The target is an anti-sigma factor antagonist from Pseudomonadota.

Target sequence: MALEIIHHPEKKELTVRISGRFDFSVHQDFRKTTEWDQNTVKTINVDLRHTEYMDSSALGMLLILRDKMNNDQSAIRLMNANPEVKKILEIANFQKLFTLVP

Starting nanobody, numbered sequentially along its chain: EVQLVESGGGLVQAGGSLRLFCAASGFEVQYAVMAWLRQAPGKRREWVATIGLLAETYYADSVKDRFTISRDNAKNTVSLQMNSLKPEDTAIYFCARSYIYGPATEVGDFDYWGQGTQVTVSS

The predicted pose of the binder on its target:
């Protein structure tokens, strides 16, 4: 499963785990992360621990998710990116829009 | 609040060059998929060129190797260098923005548009 969604309702958190390629191929599954009830999810953790590749389509999907969270930099955490993926995020200046967690 | 303002259009002879500029306000171009589209008299609007979030570029076959899309994040502008212009390039050129997560290469992919700038190529 290239994309997994785990909901933690007591913490009002959603965890999105992306394995392998974070590119256009996961767009249908990624769209499901935007269908949550805003009253039940305040924080989204994007777990990139097993993400091996990330491209411009993935950056666009993250921006759509941020818009759903009212463009709140603290609402979305991008976690555990390997050095190559972290470099892509930094080239795009995503540290200004998201919380990057090593 | 989002605004896109095109400039640089004009009259040019076939074989000539023009550079179009798109000044954006209300958002940062580096965080959007940006594009140029055009509409010739009596025709439907068609896609011309797109620049993505990692500065990757895509071109319609009719303009490939003649047009170059670029952006300047510090000035918050997108530009289109048009070389070897032909009479069929005559159109109103529009700057457009998309927040979609794929190559934005169709008219329906864009959510904001400028007012356009006229390019006229005489034979």
């Amino acid at each position: 499963m290239a994309l997994e969604i785990i909901h933690h309702p007591e913490k009002k958190e959603l965890t999105v785990r992306i394995s392998g390629r974070f590119d256009f191929s996961v767009h249908q599954d990624f769209r499901k992360t935007t269908e949550w009830d805003q009253n039940t999810v305040k924080t989204i953790n994007v777990d990139l621990r097993h993400t091996e590749y990330m491209d411009s389509s993935a950056l666009g999907m993250l921006l759509i998710l941020r818009d759903k969270m009212n463009n709140d930099q603290s609402a979305i955490r991008l976690m555990n990116a390997n050095p190559e993926v972290k470099k892509i995020l930094e080239i795009a200046n995503f540290q200004k829009l998201f919380t990057l967690v090593p | 609040e989002v605004q896109l303002v095109e400039s640089g259009g004009g009259l040019v002879q076939a074989g000539g060059s023009l550079r179009l500029f798109c000044a954006a306000s209300g958002f940062e171009v580096q965080y959007a998929v940006m594009a140029w589209l055009r509409q010739a008299p009596g025709k439907r609007r068609e896609w011309v060129a797109t620049i993505g979030l990692l500065a990757e570029t895509y071109y319609a076959d009719s303009v490939k190797d003649r047009f170059t899309i670029s952006r300047d994040n510090a000035k918050n502008t997108v530009s289109l260098q048009m070389n070897s212009l032909k009479p069929e390039d005559t159109a109103i050129y529009f700057c457009a923005r998309s927040y979609i997560y794929g190559p934005a290469t169709e008219v329906g992919d864009f959510d904001y548009w400028g007012q356009g700038t006229q390019v006229t190529v005489s034979s």

All structures and binding effects described here are computed, not measured, and only experiments could confirm them.

## Variant 1: L54R

Binder L54, in CDR2, rests against target D55, S56, L59 and I88. If the binder undergoes L54R, its complex with the target is predicted to form less readily, so the starting sequence remains the working design. The variant cannot be placed reliably on the target. A long, charged side chain probably suits the nonpolar surface of L59 and I88 poorly.

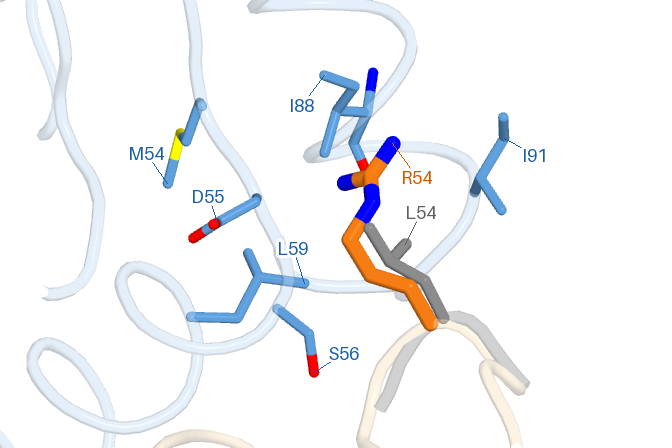
L54R is overlaid on the earlier pose, with the old side chain gray, the new one orange and target residues, including D55, S56, L59 and I88, blue. Dashes in these pictures mark polar contacts in a single prediction; the text counts only contacts that most of the models share.

## Variant 2: Y31L

In CDR1, binder Y31 hydrogen-bonds to the backbone of target N93 and lies against F94 and L97. Incorporating Y31L is expected to reduce affinity, and it is not kept. No dependable binding geometry emerges. Leucine preserves hydrophobicity but lacks the broad ring, which may be needed to cover this patch.

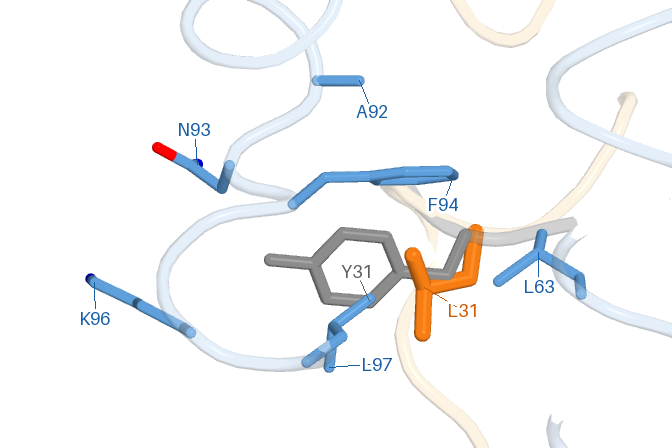
Y31L is shown with target N93, F94, K96 and L97.

## Variant 3: Y31I

Y31I puts a beta-branched side chain in place of the same tyrosine, opposite target N93, F94 and L97. In predicted binding, it makes the binder inferior to the working design, and tyrosine stays. The new contacts are uncertain, but the result again suggests that an aliphatic group cannot stand in for the ring.

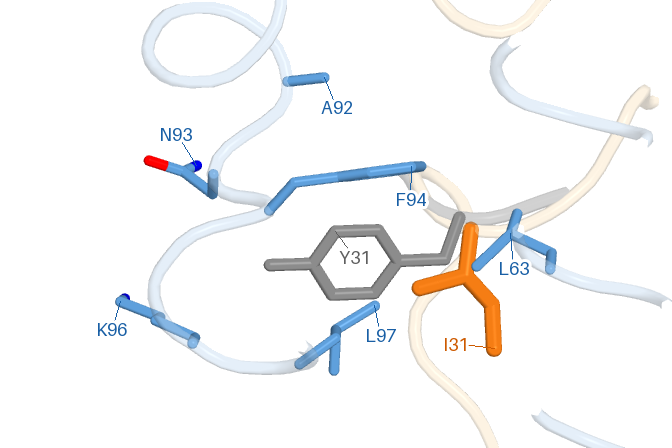
Y31I is superimposed on the earlier pose beside target N93, F94 and L97.

## Variant 4: L53D

Binder L53, in CDR2, contacts target L59 and L63, while its backbone hydrogen-bonds to target S56. The computed effect of L53D is unfavorable for binding, and the replacement is dropped. The model settles on no clear arrangement. Burying a carboxylate against leucines would likely strip it of water without supplying a polar partner.

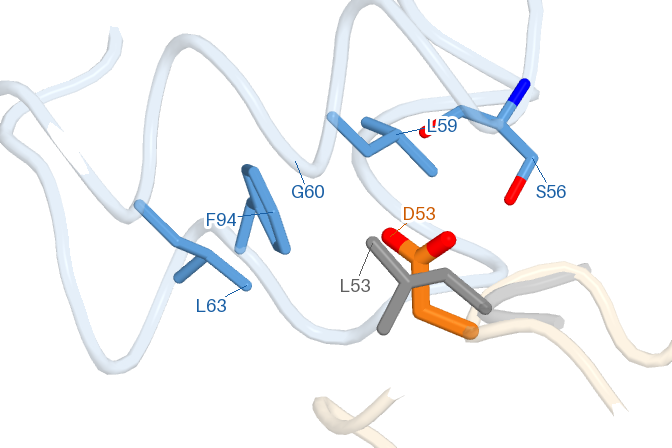
L53D is laid onto the earlier pose near target S56, L59 and L63.

## Variant 5: I100P

Binder I100, in CDR3, has no consistent contact with the target. I100P appears beneficial to predicted binding and enters the working design. The proline only grazes target G60 and I64, and binder Y101 loses its backbone hydrogen bond to target S57. These contacts do not explain the gain, although proline may restrict the loop to a shape suited to binding.

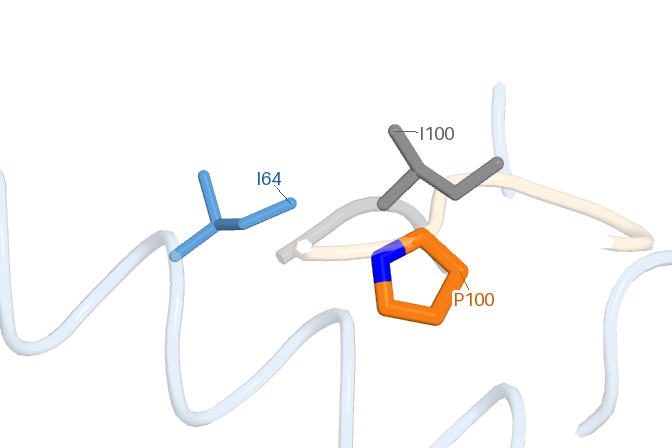
I100P is shown next to target I64.

## Variant 6: Y31F/G102Y

Y31F removes the hydroxyl from binder Y31, which hydrogen-bonds to the target N93 backbone and contacts N93, F94 and L97. G102Y adds a ring in CDR3, where glycine just brushes target F24. If both replacements are made, the binder is predicted to bind much better, and both are carried forward.

F31 gives up the hydrogen bond but lies against target N93, F94, K96 and L97. Binder Y102 meets target F24 and H27 and hydrogen-bonds to the latter, while binder Y101 gains contact and a hydrogen bond with target D67. Broader aromatic coverage plausibly helps, but neither replacement can be credited alone.

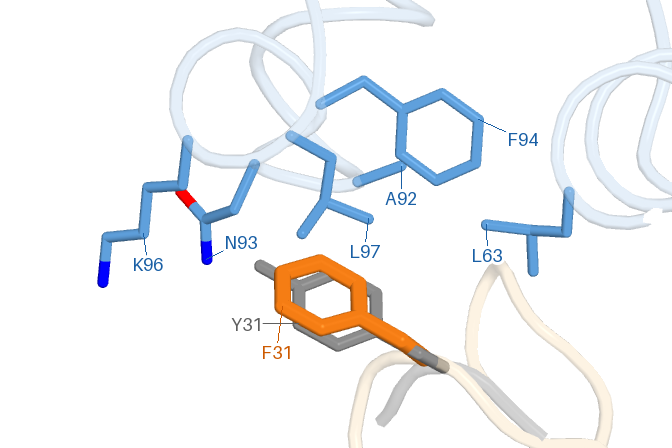
Y31F is shown among target N93, F94, K96 and L97.

## Variant 7: E56R

Binder E56, in CDR2, hydrogen-bonds to target S56. With the charge reversal E56R, the complex is expected to form far less readily, so glutamate is retained. No trustworthy placement is obtained. The likely difficulty is that arginine is bulkier and its side chain cannot accept a hydrogen bond from the serine hydroxyl.

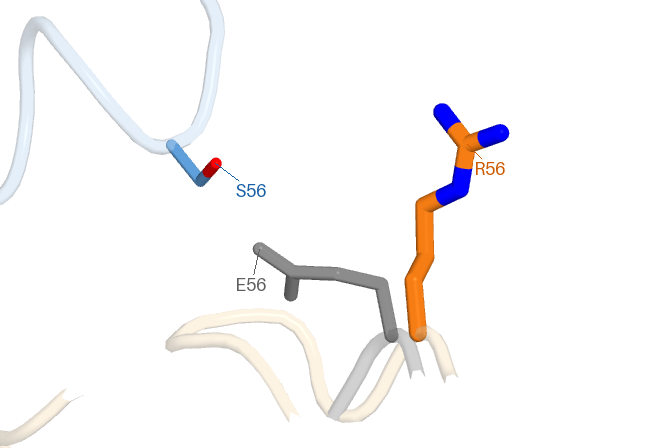
Binder replacement E56R is shown with target S56.

## Variant 8: Y99R

Binder Y99, in CDR3, makes only glancing contact with target I64 and D67. Incorporating Y99R is predicted to reduce affinity sharply, and the working design is unchanged. R99 finds no steady partner, despite the nearby acidic D67. Binder Y101 also exchanges its contacts with target L63 and D67, including the hydrogen bond, for F24 and M61. Y99 may therefore matter mainly by positioning the loop.

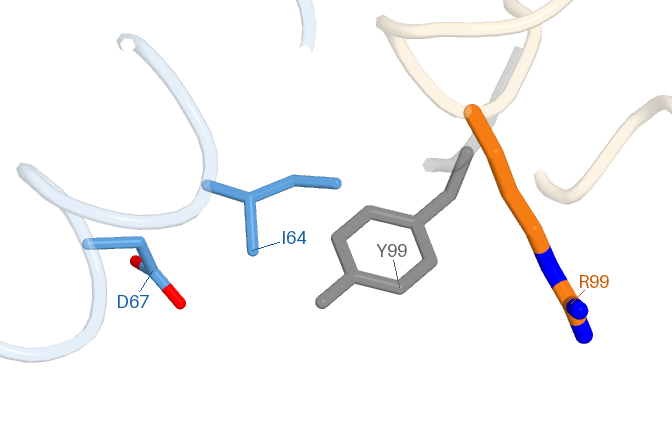
Y99R is shown with target I64 and D67.

## Variant 9: E56N

E56N places a shorter, neutral amide where the binder's glutamate hydrogen-bonds to target S56. In terms of modelled binding, the variant is inferior to the working design and is set aside. N56 barely reaches the serine and loses the bond. Together with E56R, this suggests that the position needs an acceptor of sufficient length, perhaps a negatively charged one.

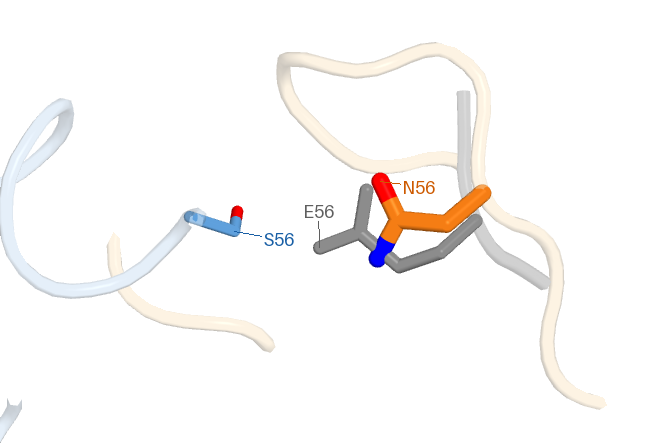
Binder replacement E56N is shown beside target S56.

## Variant 10: Y101V

Binder Y101, in CDR3, lies along a target helix at G60, L63, I64 and D67 and hydrogen-bonds to D67. For Y101V, the predicted effect on binding is unfavorable, and tyrosine is kept.

V101 contacts target F24, H27 and I64. Binder Y99 now settles against I64, while binder Y102 loses its contact and hydrogen bond with H27. Valine is probably too short to span the helix, and it has no hydroxyl to offer D67.

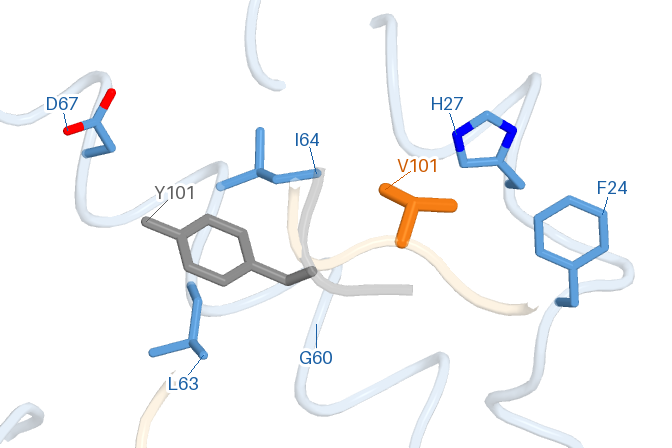
Y101V is shown with target F24, H27, G60, L63, I64 and D67.

## Variant 11: L53R/L54P

This variant replaces both CDR2 leucines: L53, which contacts target L59 and L63, and L54, which contacts target S56, L59 and I88. L53R/L54P appears highly detrimental to computed binding, and neither replacement is adopted. The bound arrangement is unresolved. Arginine brings charge to a nonpolar patch and proline may distort the loop, but their contributions cannot be separated.

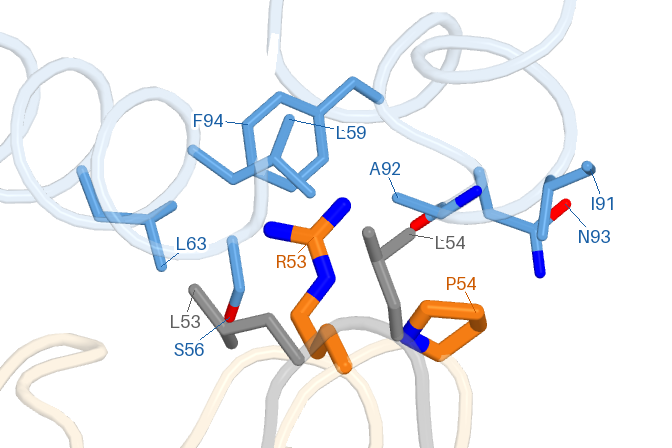
L53R/L54P is overlaid on the earlier pose near target S56, L59, L63 and F94.

## Variant 12: Y102V

Binder Y102 sits against target F24 and H27 and hydrogen-bonds to H27. If Y102V is made, the binder is expected to bind worse, so Y102 stays. Valine only skims target S57, and binder Y101 loses its contacts with target L63 and D67, hydrogen bond included. The large ring may both cover F24 and help hold its neighbor in place.

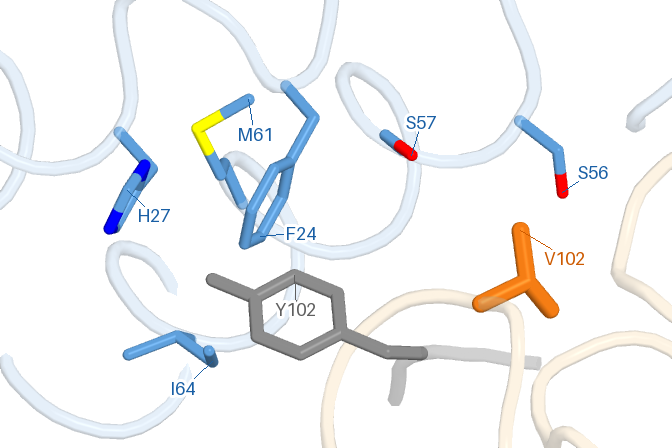
Y102V is shown with target F24, H27 and S57.

## Variant 13: F31Y/P100W

F31Y restores the hydroxyl to the binder ring facing target N93, F94, K96 and L97, and P100W replaces the proline that now rests on target I64. If the binder undergoes both, the complex is predicted to form much less readily, and the pair is discarded.

Y31 regains the hydrogen bond to the N93 backbone but leaves K96, and W100 makes no lasting target contact. Binder Y101 loses its contact and hydrogen bond with target D67, and binder Y102 its hydrogen bond to target H27. A disturbed CDR3 is a plausible cause, although this variant isolates neither replacement.

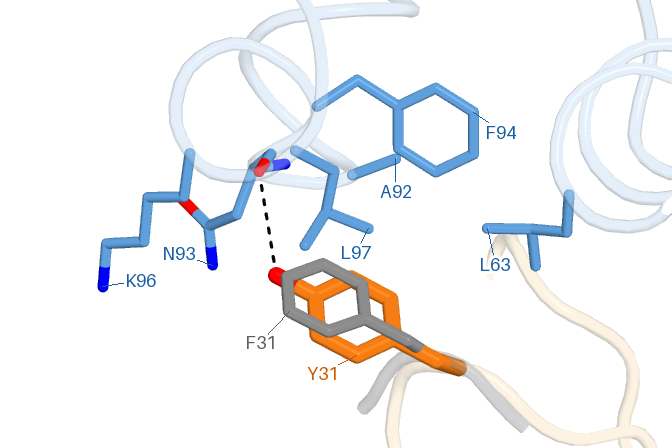
F31Y is shown with target N93, F94, K96 and L97.

## Variant 14: G108S

Binder G108, in CDR3, makes no stable contact with the target. Incorporating G108S is predicted to boost affinity, and it joins the working design. Serine makes no stable contact either, so the interface does not explain the improvement. Replacing a flexible glycine may steady the loop.

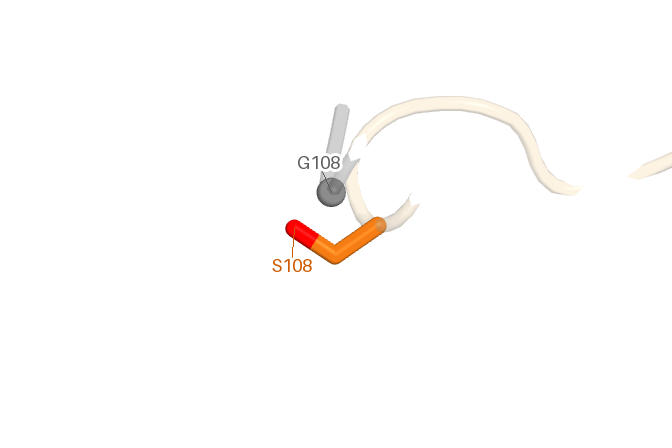
G108S is shown with no target residue close enough to be drawn.

## Variant 15: Y101F

Y101F removes only the hydroxyl from binder Y101, which contacts target G60, L63, I64 and D67 and hydrogen-bonds to D67. In predicted binding, this leaves the binder inferior to the working design, which keeps tyrosine. F101 retains contact with I64 alone, and binder Y99 hydrogen-bonds to D67 instead. The hydroxyl seems to anchor the ring along the helix, a role the new bond apparently does not fill.

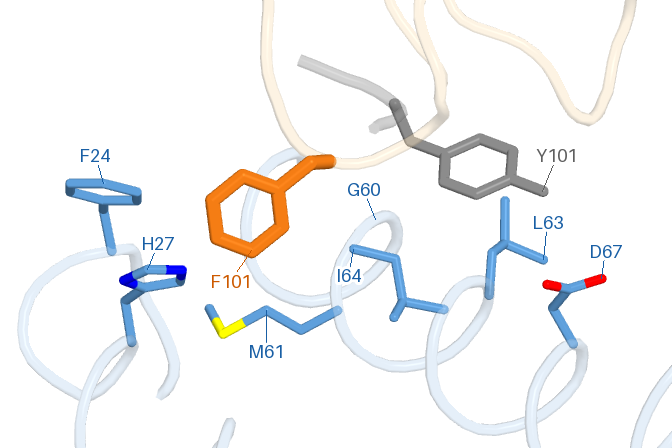
Y101F is shown beside target G60, L63, I64 and D67.

## Variant 16: L54F

L54F introduces an aromatic ring where the binder's leucine meets target S56, L59 and I88. The modelled effect is strongly unfavorable for binding, and leucine remains. The new contacts cannot be assigned with confidence. Since both arginine and phenylalanine fare worse here, size and shape probably matter as well as hydrophobicity.

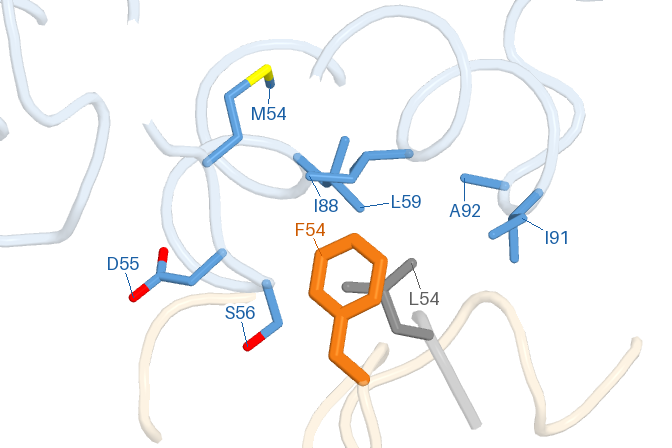
L54F is shown with target S56, L59, I88 and I91.

## Variant 17: F31T

Binder F31 covers target N93, F94, K96 and L97. F31T appears severely detrimental to predicted binding and is not carried forward. No well-defined complex results. Small, polar threonine presumably leaves much of the patch uncovered, consistent with the preference for a ring suggested by the leucine and isoleucine variants.

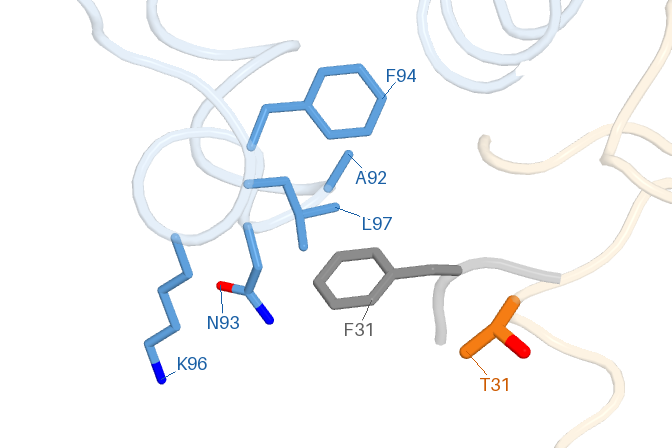
F31T is shown near target N93, F94, K96 and L97.

## Variant 18: L53F

Binder L53 nestles against target L59 and L63. If L53F is made, the binder is expected to bind far worse, so leucine is retained. The variant has no reliable bound position. The rigid ring may crowd the target helix, and the earlier aspartate result suggests that this site also disfavors charge.

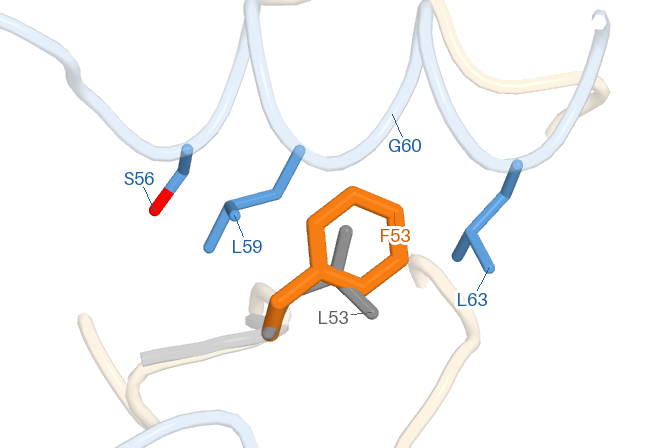
L53F is shown with target S56, L59, G60 and L63.

## Resulting design and target preferences

The best design overall is variant 14, which carries Y31F/I100P/G102Y/G108S. It is predicted to bind far better than the starting nanobody, and its interface is modelled with confidence.

Final sequence: EVQLVESGGGLVQAGGSLRLFCAASGFEVQFAVMAWLRQAPGKRREWVATIGLLAETYYADSVKDRFTISRDNAKNTVSLQMNSLKPEDTAIYFCARSYPYYPATEVSDFDYWGQGTQVTVSS

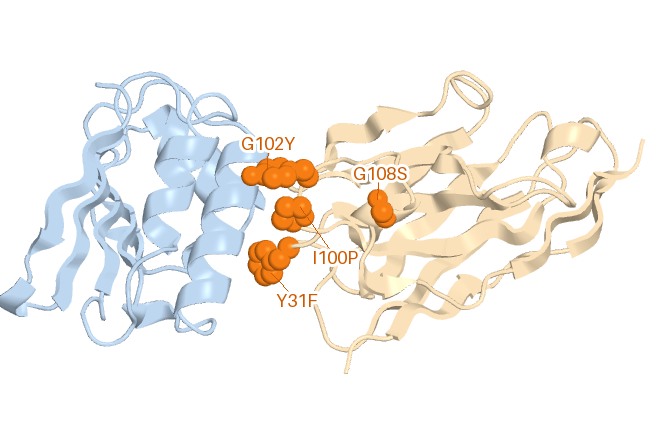
The whole final complex is shown with the target pale blue, the binder pale orange and the side chains that differ from the start as orange spheres.

The predictions favor a binder that covers the target's largely hydrophobic helical surface with closely fitting side chains and adds hydrogen bonds to nearby polar residues. In CDR1, they favor an aromatic ring at position 31 against target F94 and L97, with phenylalanine in the best design. Binder Q30 hydrogen-bonds to target N93, though no variant tests it. In CDR2, they favor leucines at 53 and 54 against target L59, L63 and I88, and glutamate at 56 to reach target S56.

In CDR3, the predictions favor tyrosine at 101, with its ring along target G60, L63 and I64 and its hydroxyl at D67. Tyrosine is also preferred to valine at 102, where it contacts target F24 and S57 in the final model, without the earlier hydrogen bond to H27. Binder Y99, P100 and S108 are favored despite limited or absent target contact, possibly because they shape the loop.

The replacements to avoid, by these predictions, are nonaromatic residues at 31, charged or aromatic residues at 53 and 54, arginine or asparagine at 56, arginine at 99, valine at 101 or 102, and loss of the hydroxyl at 101.